# Designing a minibinder for an ImmA/IrrE family metallo-endopeptidase

The target is an ImmA/IrrE family metallo-endopeptidase from the Bacillus cereus group.

Target sequence: MGVKIRDYVMSEKSKQCISLLEDTLERLMDFPQLKQYVGDLLSIEIVENDETDTVAGRYTPARSVIKLYINQLENDATFVYVFLHEFAHHVVHMRVGLDPKYDSVKQNRAFVKEELRAESLARVLAKKLFSDVKDMAEYLKATKSNWKVLRSLWKGDTIPSYNYTYEWKVTFSSDQCRQLALAA

Starting binder sequence: MEEIIKKLKELKKQGNLEEIAEILFDYAKDEDEYIEIVFEVFEDDDDIDEFNEVIFDKYLNGDKFGFRN

Predicted complex (target, then binder):
């Protein structure tokens, strides 16, 4: 496995997260079409952020780096899913590019396009890779409302009728997406 | 556009997600139109994940919109 995992926390929790991450990466290697995207990552960083921050994961396209803020990640299924979401951003970037344009009239549509691509792929990967894991199936069922949030944003609604903070904060975490989500 | 959405909703009731994908990829002129139609057809439906599995198979073959290269 060519990608570097960097542990900046050095705790029992970070060691457990790394074991989960290594298992997830190994499962991804069973998809030949995805192997190259794992190899294209420079590093995956296990980090913590300020308690007032709600960011759980981040993909930095220019550096091909994924950060996972484990103090924001409460359980194994959420950790794995947030990694898959950021990995999905990486796959989409490598195939079509990330070029979000946020303006006053259509800012939600650029966000929705980017997140829809990533979320759609991440949910498929989570289902295909972890169909044998009950907690992942329950996580996927509990987060189906993310679809409704994206639909509302696409239609130009400013705040979805759902309290997406409870469901969104553990799933959608890029800086670009966070800026739009914090408008709630 | 309303006629195609009605047809796709009927196919969704039948569970024919593969045919929805085929028609949608032929009909939609760009990603915006694709997304508009998908959001209308799969408004509150539990089938969206299953539909995206169908798209996943096409995505990694370099097909249209969303996941294409």

All structures here, and the effect of every swap, are inferred from computer predictions rather than measured.

## Helices 3 and 4 of the binder

What does F39L/F56L do to the starting design? In binder helix 3, F39 lies against target V112, L116, W147, L150, R151 and W154, while F56 in helix 4 covers target L121, V124, L125 and K128. This candidate is expected to reduce affinity. L39 keeps only R151 and W154, and L56 only V124 and K128. Thinner hydrophobic packing may be the cause, though neither swap is tested alone.

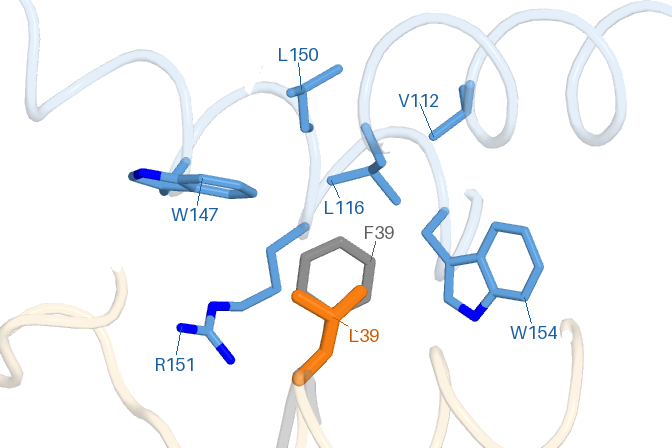
F39L near target V112, L116, W147, L150, R151 and W154, with the old side chain gray, the new one orange and target residues blue. Only one of the repeated predictions is pictured each time, with dashes for its possible hydrogen bonds; the text counts only contacts that most of the models share.

How does E31V/N52K fare? Binder E31 touches target K113 and forms a salt bridge with R117, and binder N52 hydrogen-bonds to target S120. Predicted affinity falls. V31 retains only K113, K52 bonds to target S145 instead, and the binder shifts position. Removing an acid and adding a base probably suits this positively charged surface poorly.

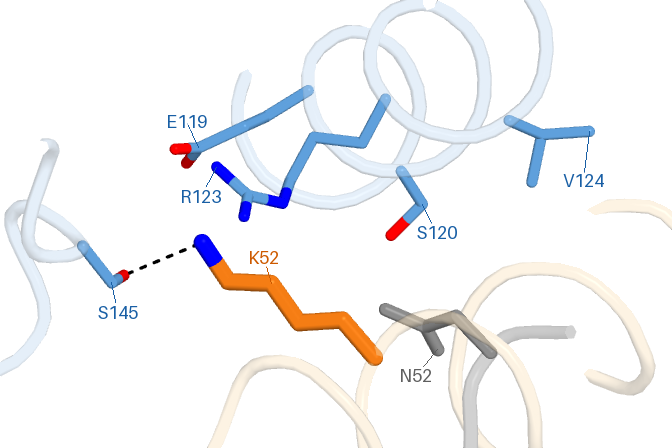
N52K with target E119, S120, R123, V124 and S145.

Does E40D matter, given that binder E40 pairs with target K155? Affinity is expected to stay about the same. The shorter D40 still makes the salt bridge, so either acid seems to serve. The starting design remains the current lead.

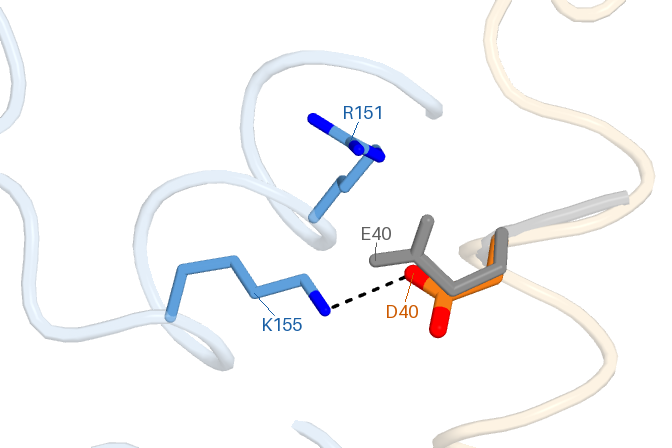
E40D beside target R151 and K155.

What about Y59F, at the end of helix 4, where the backbone of binder Y59 hydrogen-bonds to target R95? Little change in affinity is predicted, and the swap is set aside. F59 keeps the bond and also rests against R95, suggesting that the hydroxyl adds little in this design.

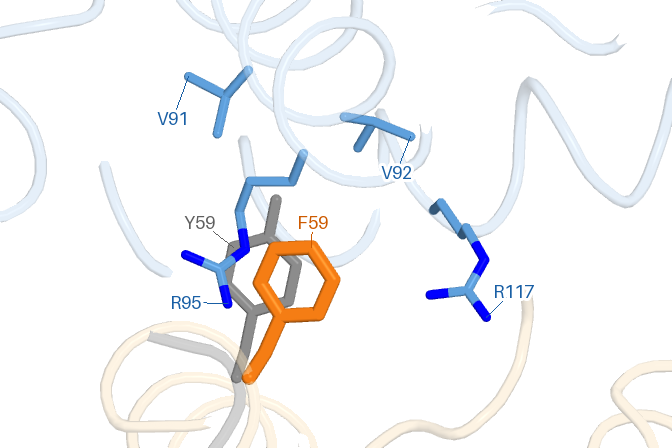
Y59F with target V91, V92, R95 and R117.

## The acidic side chains and their neighbors

What follows from D49E/R68K? Binder D49 forms a salt bridge with target R123, and R68 in the binder's tail grazes target R95 and V96. The pair is expected to reduce affinity. E49 keeps the bridge, K68 finds no lasting partner, and binder V38 and F39 lose target W147. The longer acid may disturb nearby packing, but its effect cannot be separated from that of R68K.

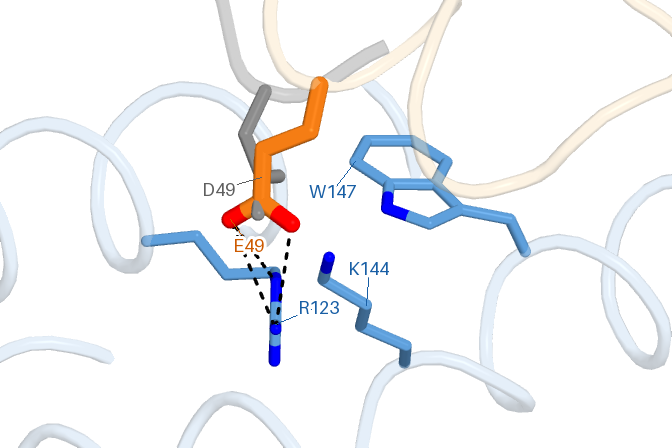
D49E near target R123, K144 and W147.

Can two acids trade lengths, as in E36D/D44E? Binder E36 pairs with target R109, and binder D44 with target K148. Expected affinity hardly moves, so the current lead stays. Both salt bridges disappear, while D36 and binder D49 gain hydrogen bonds to target W154 and W147, respectively. The bridges may be dispensable, or the new bonds may compensate.

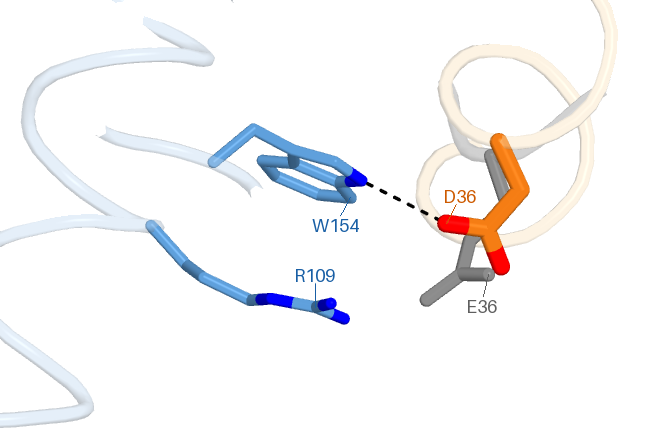
E36D with target R109 and W154.

What happens with I35V/F56V? Binder I35 sits against target K113, L116 and W154, and binder F56 spans target L121, V124, L125 and K128. This candidate is expected to enhance affinity and becomes the current lead. V35 keeps the same partners, V56 holds L121 and V124, and binder F42 and D44 gain polar contacts with target R151. The smaller side chains may let the helices settle differently, although neither swap can claim the gain alone.

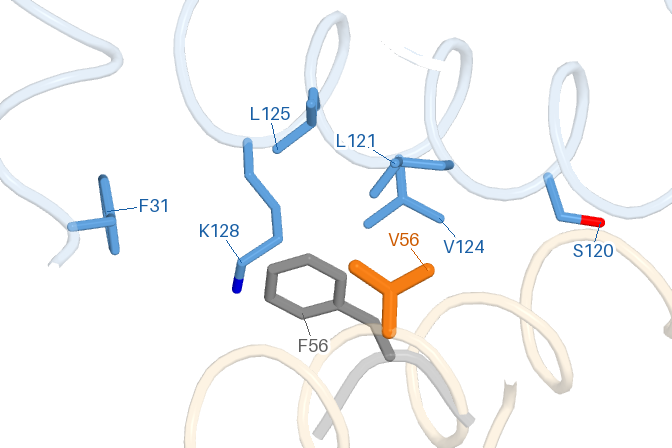
F56V among target F31, S120, L121, V124, L125 and K128.

How does the current lead respond to D49N? Binder D49 now has both a salt bridge to target R123 and a hydrogen bond to target W147. The swap is expected to reduce affinity sharply. N49 still bonds to W147, but the bridge is gone. Because asparagine is nearly the same shape as aspartate, the missing negative charge is the likely cause.

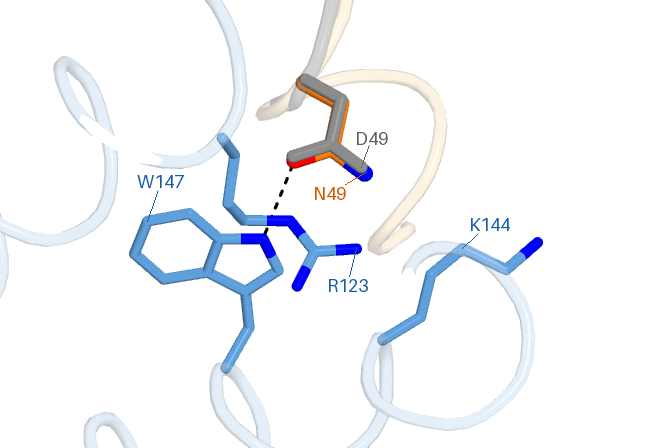
D49N beside target R123, K144 and W147.

## Helix 4 and its flanking loops

What is the effect of L60Q/N69S? Binder L60 leans on target L34, while the binder's last residue, N69, has no stable contact. Lower affinity is predicted. Neither new residue holds on to the target, the binder moves, and its Y59 lets go of target Q33. A polar glutamine plausibly makes a poor partner for L34, though the swaps are only seen together.

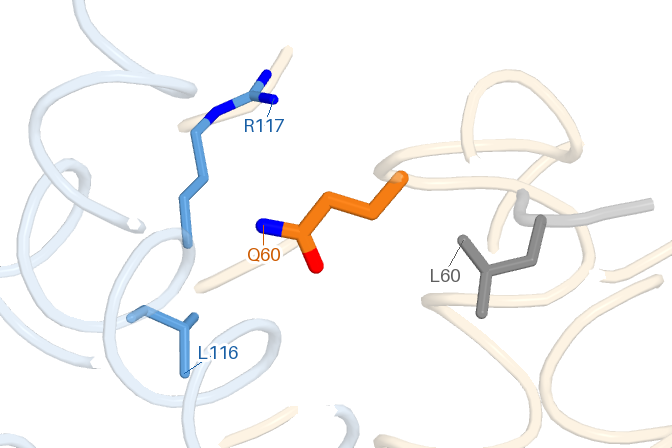
L60Q, with the old binder laid onto the new pose and target L116 and R117 drawn.

Does D45E/G62D change anything? Binder D45 has no consistent partner, and binder G62 only brushes target Q33. The expected affinity is much as before, and neither swap is kept. E45 reaches target K144 and W147 and pairs with K148, while the backbone of D62 bonds to target R95. However, binder F42 and D44 lose their links to target R151, so gains and losses may cancel.

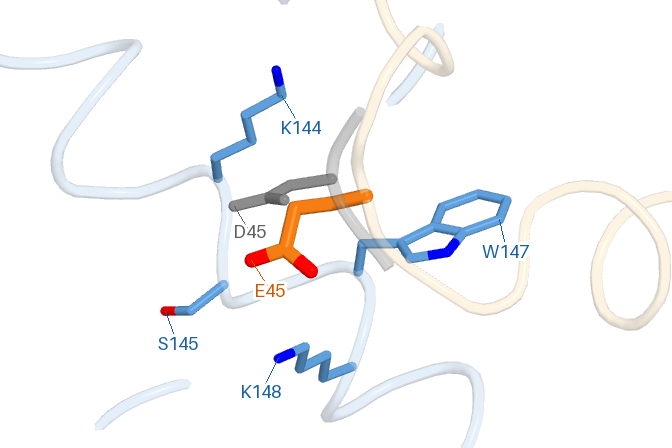
D45E with target K144, S145, W147 and K148.

What does I48L/Y59F bring? Binder I48 rests on target W147, and binder Y59 now touches target Q33 and R95, hydrogen-bonding to the Q33 backbone. Together the swaps are expected to enhance affinity, and both enter the current lead. L48 stays on W147, F59 lies against target V91 and R95, and binder D45 and D46 gain salt bridges to target R151 and K144, respectively. Since Y59F alone made little difference earlier, the benefit may come from L48, the pairing or the changed background.

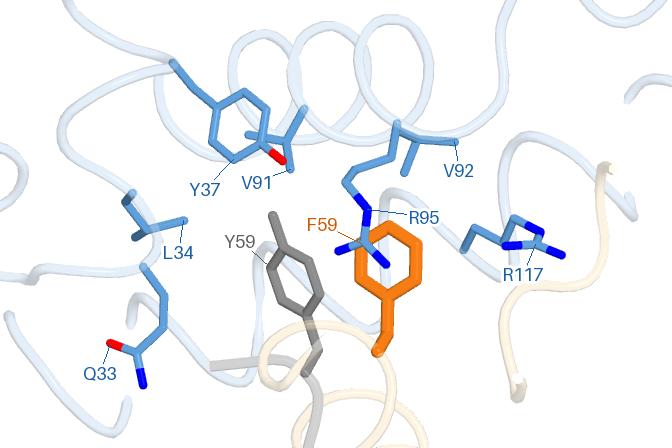
Y59F among target Q33, L34, Y37, V91, V92, R95 and R117.

## Across the binding face and its edges

How does E31Q/F39Y compare? Binder E31 touches target K113 and pairs with R117, and binder F39 contacts target V112, L150, R151 and W154. This candidate is expected to reduce affinity. Q31 replaces the salt bridge with a hydrogen bond, and Y39 loses L150. The lost charge, a hydroxyl in a largely hydrophobic pocket, or both could be responsible.

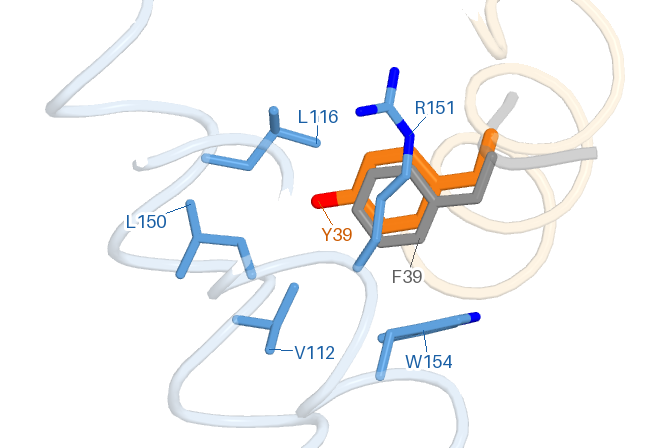
F39Y with target V112, L116, L150, R151 and W154.

What comes of D57N, where binder D57 makes only glancing contact with target V124 and K128? The swap is expected to enhance affinity and joins the current lead. N57 hydrogen-bonds to K128, and in helix 3 binder Y34, V35 and F39 gain contact with target R117, K113 and L116, respectively. The aspartate formed no steady salt bridge, so its charge was probably cheap to give up for a well-placed amide.

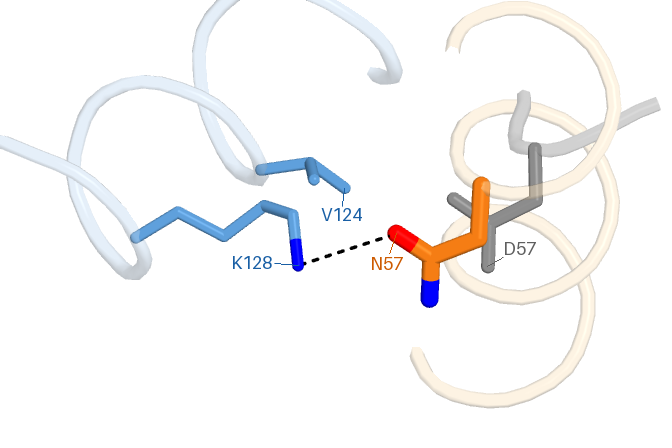
D57N beside target V124 and K128.

And E53A/G66L? Binder E53 lies along target V124 and pairs with K127, while binder G66 skims target V96 and R117. Affinity is predicted to drop. A53 scarcely reaches V124, and L66 makes no lasting contact. Losing the salt bridge is a plausible cause, but replacing a flexible glycine in the tail could also contribute.

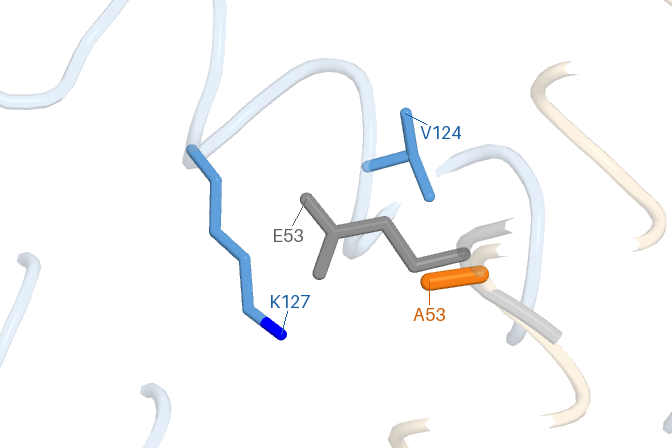
E53A with target V124 and K127.

Does I20V register, in binder helix 2, where I20 has no steady contact with the target? No real change in affinity is expected, and the current lead stands. V20 also stays clear of the target, so the loss of a methyl group probably goes unnoticed at the interface.

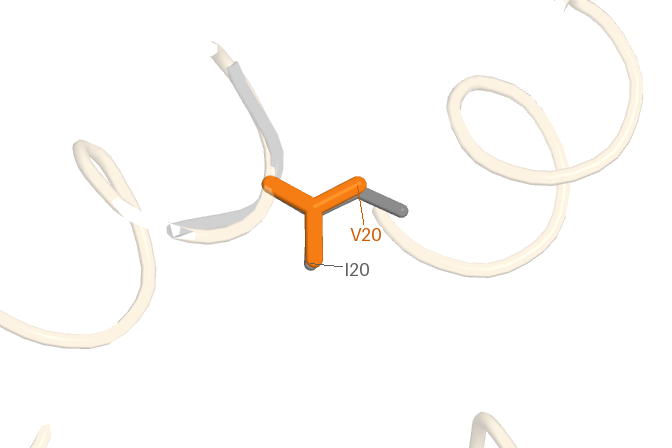
I20V, with no target residue close enough to draw.

What does N52L do? Binder N52 hydrogen-bonds to target S120 and touches W147. Predicted affinity holds roughly level, and the swap is not adopted. L52 gives up the bond but stays against both residues, suggesting that filling this space can serve as well as bonding to the serine.

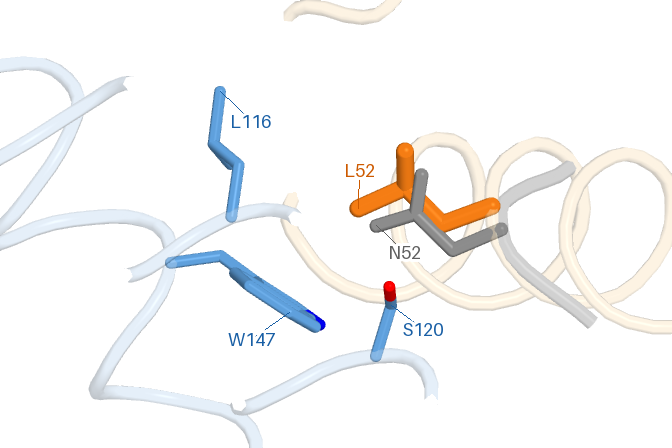
N52L near target L116, S120 and W147.

Where does E31M/K64D leave the design? Binder E31 contacts target V96 and K113 and pairs with R117, while binder K64 just reaches target R95. Affinity is expected to be similar, leaving the current lead in place. M31 lies against K113 and R117 without a salt bridge, and D64 forms one with R95. The new charge pair may offset the lost one.

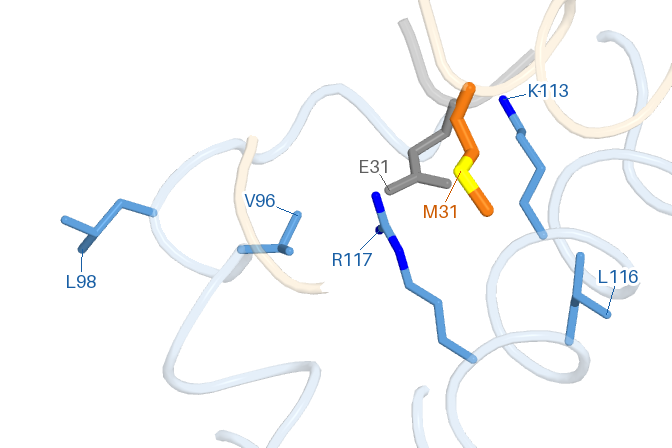
E31M with target V96, L98, K113, L116 and R117.

What about G62A, in the loop after helix 4, where binder G62 lightly touches target Q33? This candidate is expected to reduce affinity. A62 only grazes target R95, and binder Y34, V35 and D45 lose target R117, K113 and W147, respectively. The local contacts do not explain the result, and since aspartate was tolerated here alongside D45E, glycine does not appear strictly necessary.

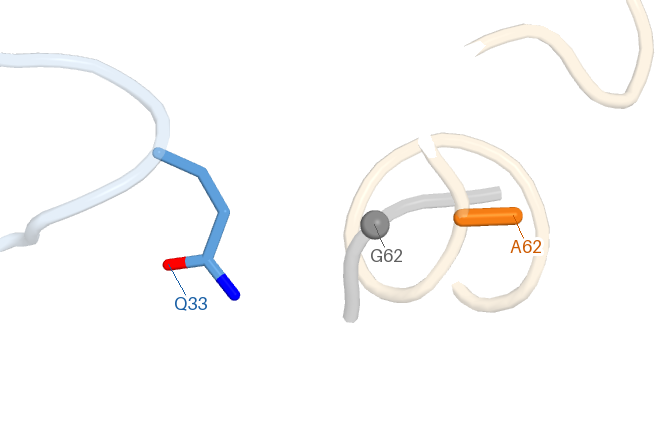
G62A beside target Q33.

## The whole interface

The best design overall carries I35V/I48L/F56V/D57N/Y59F. Its modelled interface is confident, and it is expected to enhance affinity greatly over the starting design.

Final binder sequence: MEEIIKKLKELKKQGNLEEIAEILFDYAKDEDEYVEIVFEVFEDDDDLDEFNEVIVNKFLNGDKFGFRN

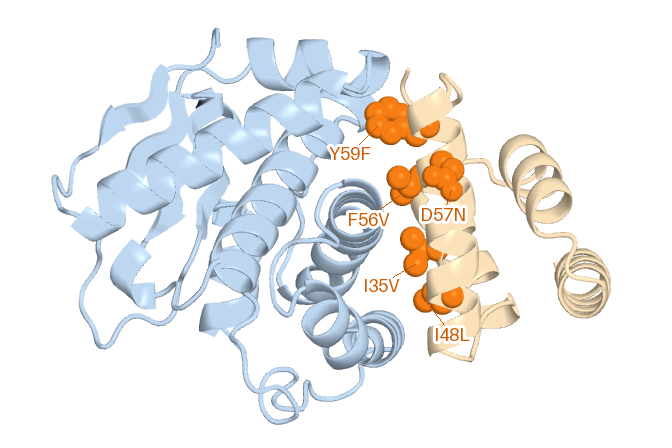
The final complex, with the target pale blue, the binder pale orange and side chains that differ from the start as orange spheres.

The predictions favor a binder that lays hydrophobic side chains along the target's helices and meets the surrounding lysines and arginines with acids. In binder helix 3, that means valine at 35 and phenylalanine at 39, against target L116 and W154. In helix 4, it means L48 on target W147, a compact V56 on L121 and V124, F59 on V91 and R95, and L60 on F31 and L34. Support for these choices comes mostly from paired swaps.

The clearest preference is for binder D49, whose charge faces target R123. Binder E31 and E53, opposite target R117 and K127, also look worth keeping, though E31 can be replaced in combination with K64D. Acid is not favored everywhere: binder position 57 does better with asparagine against target K128. Binder position 40 accepts either acid, and 52 takes asparagine or leucine.

Above all, the predictions argue against neutralizing binder D49, and they also disfavor alanine at 62. With less certainty, because each came with another swap, they advise against leucine or tyrosine at 39, glutamate at 49, lysine at 52, alanine at 53 and glutamine at 60.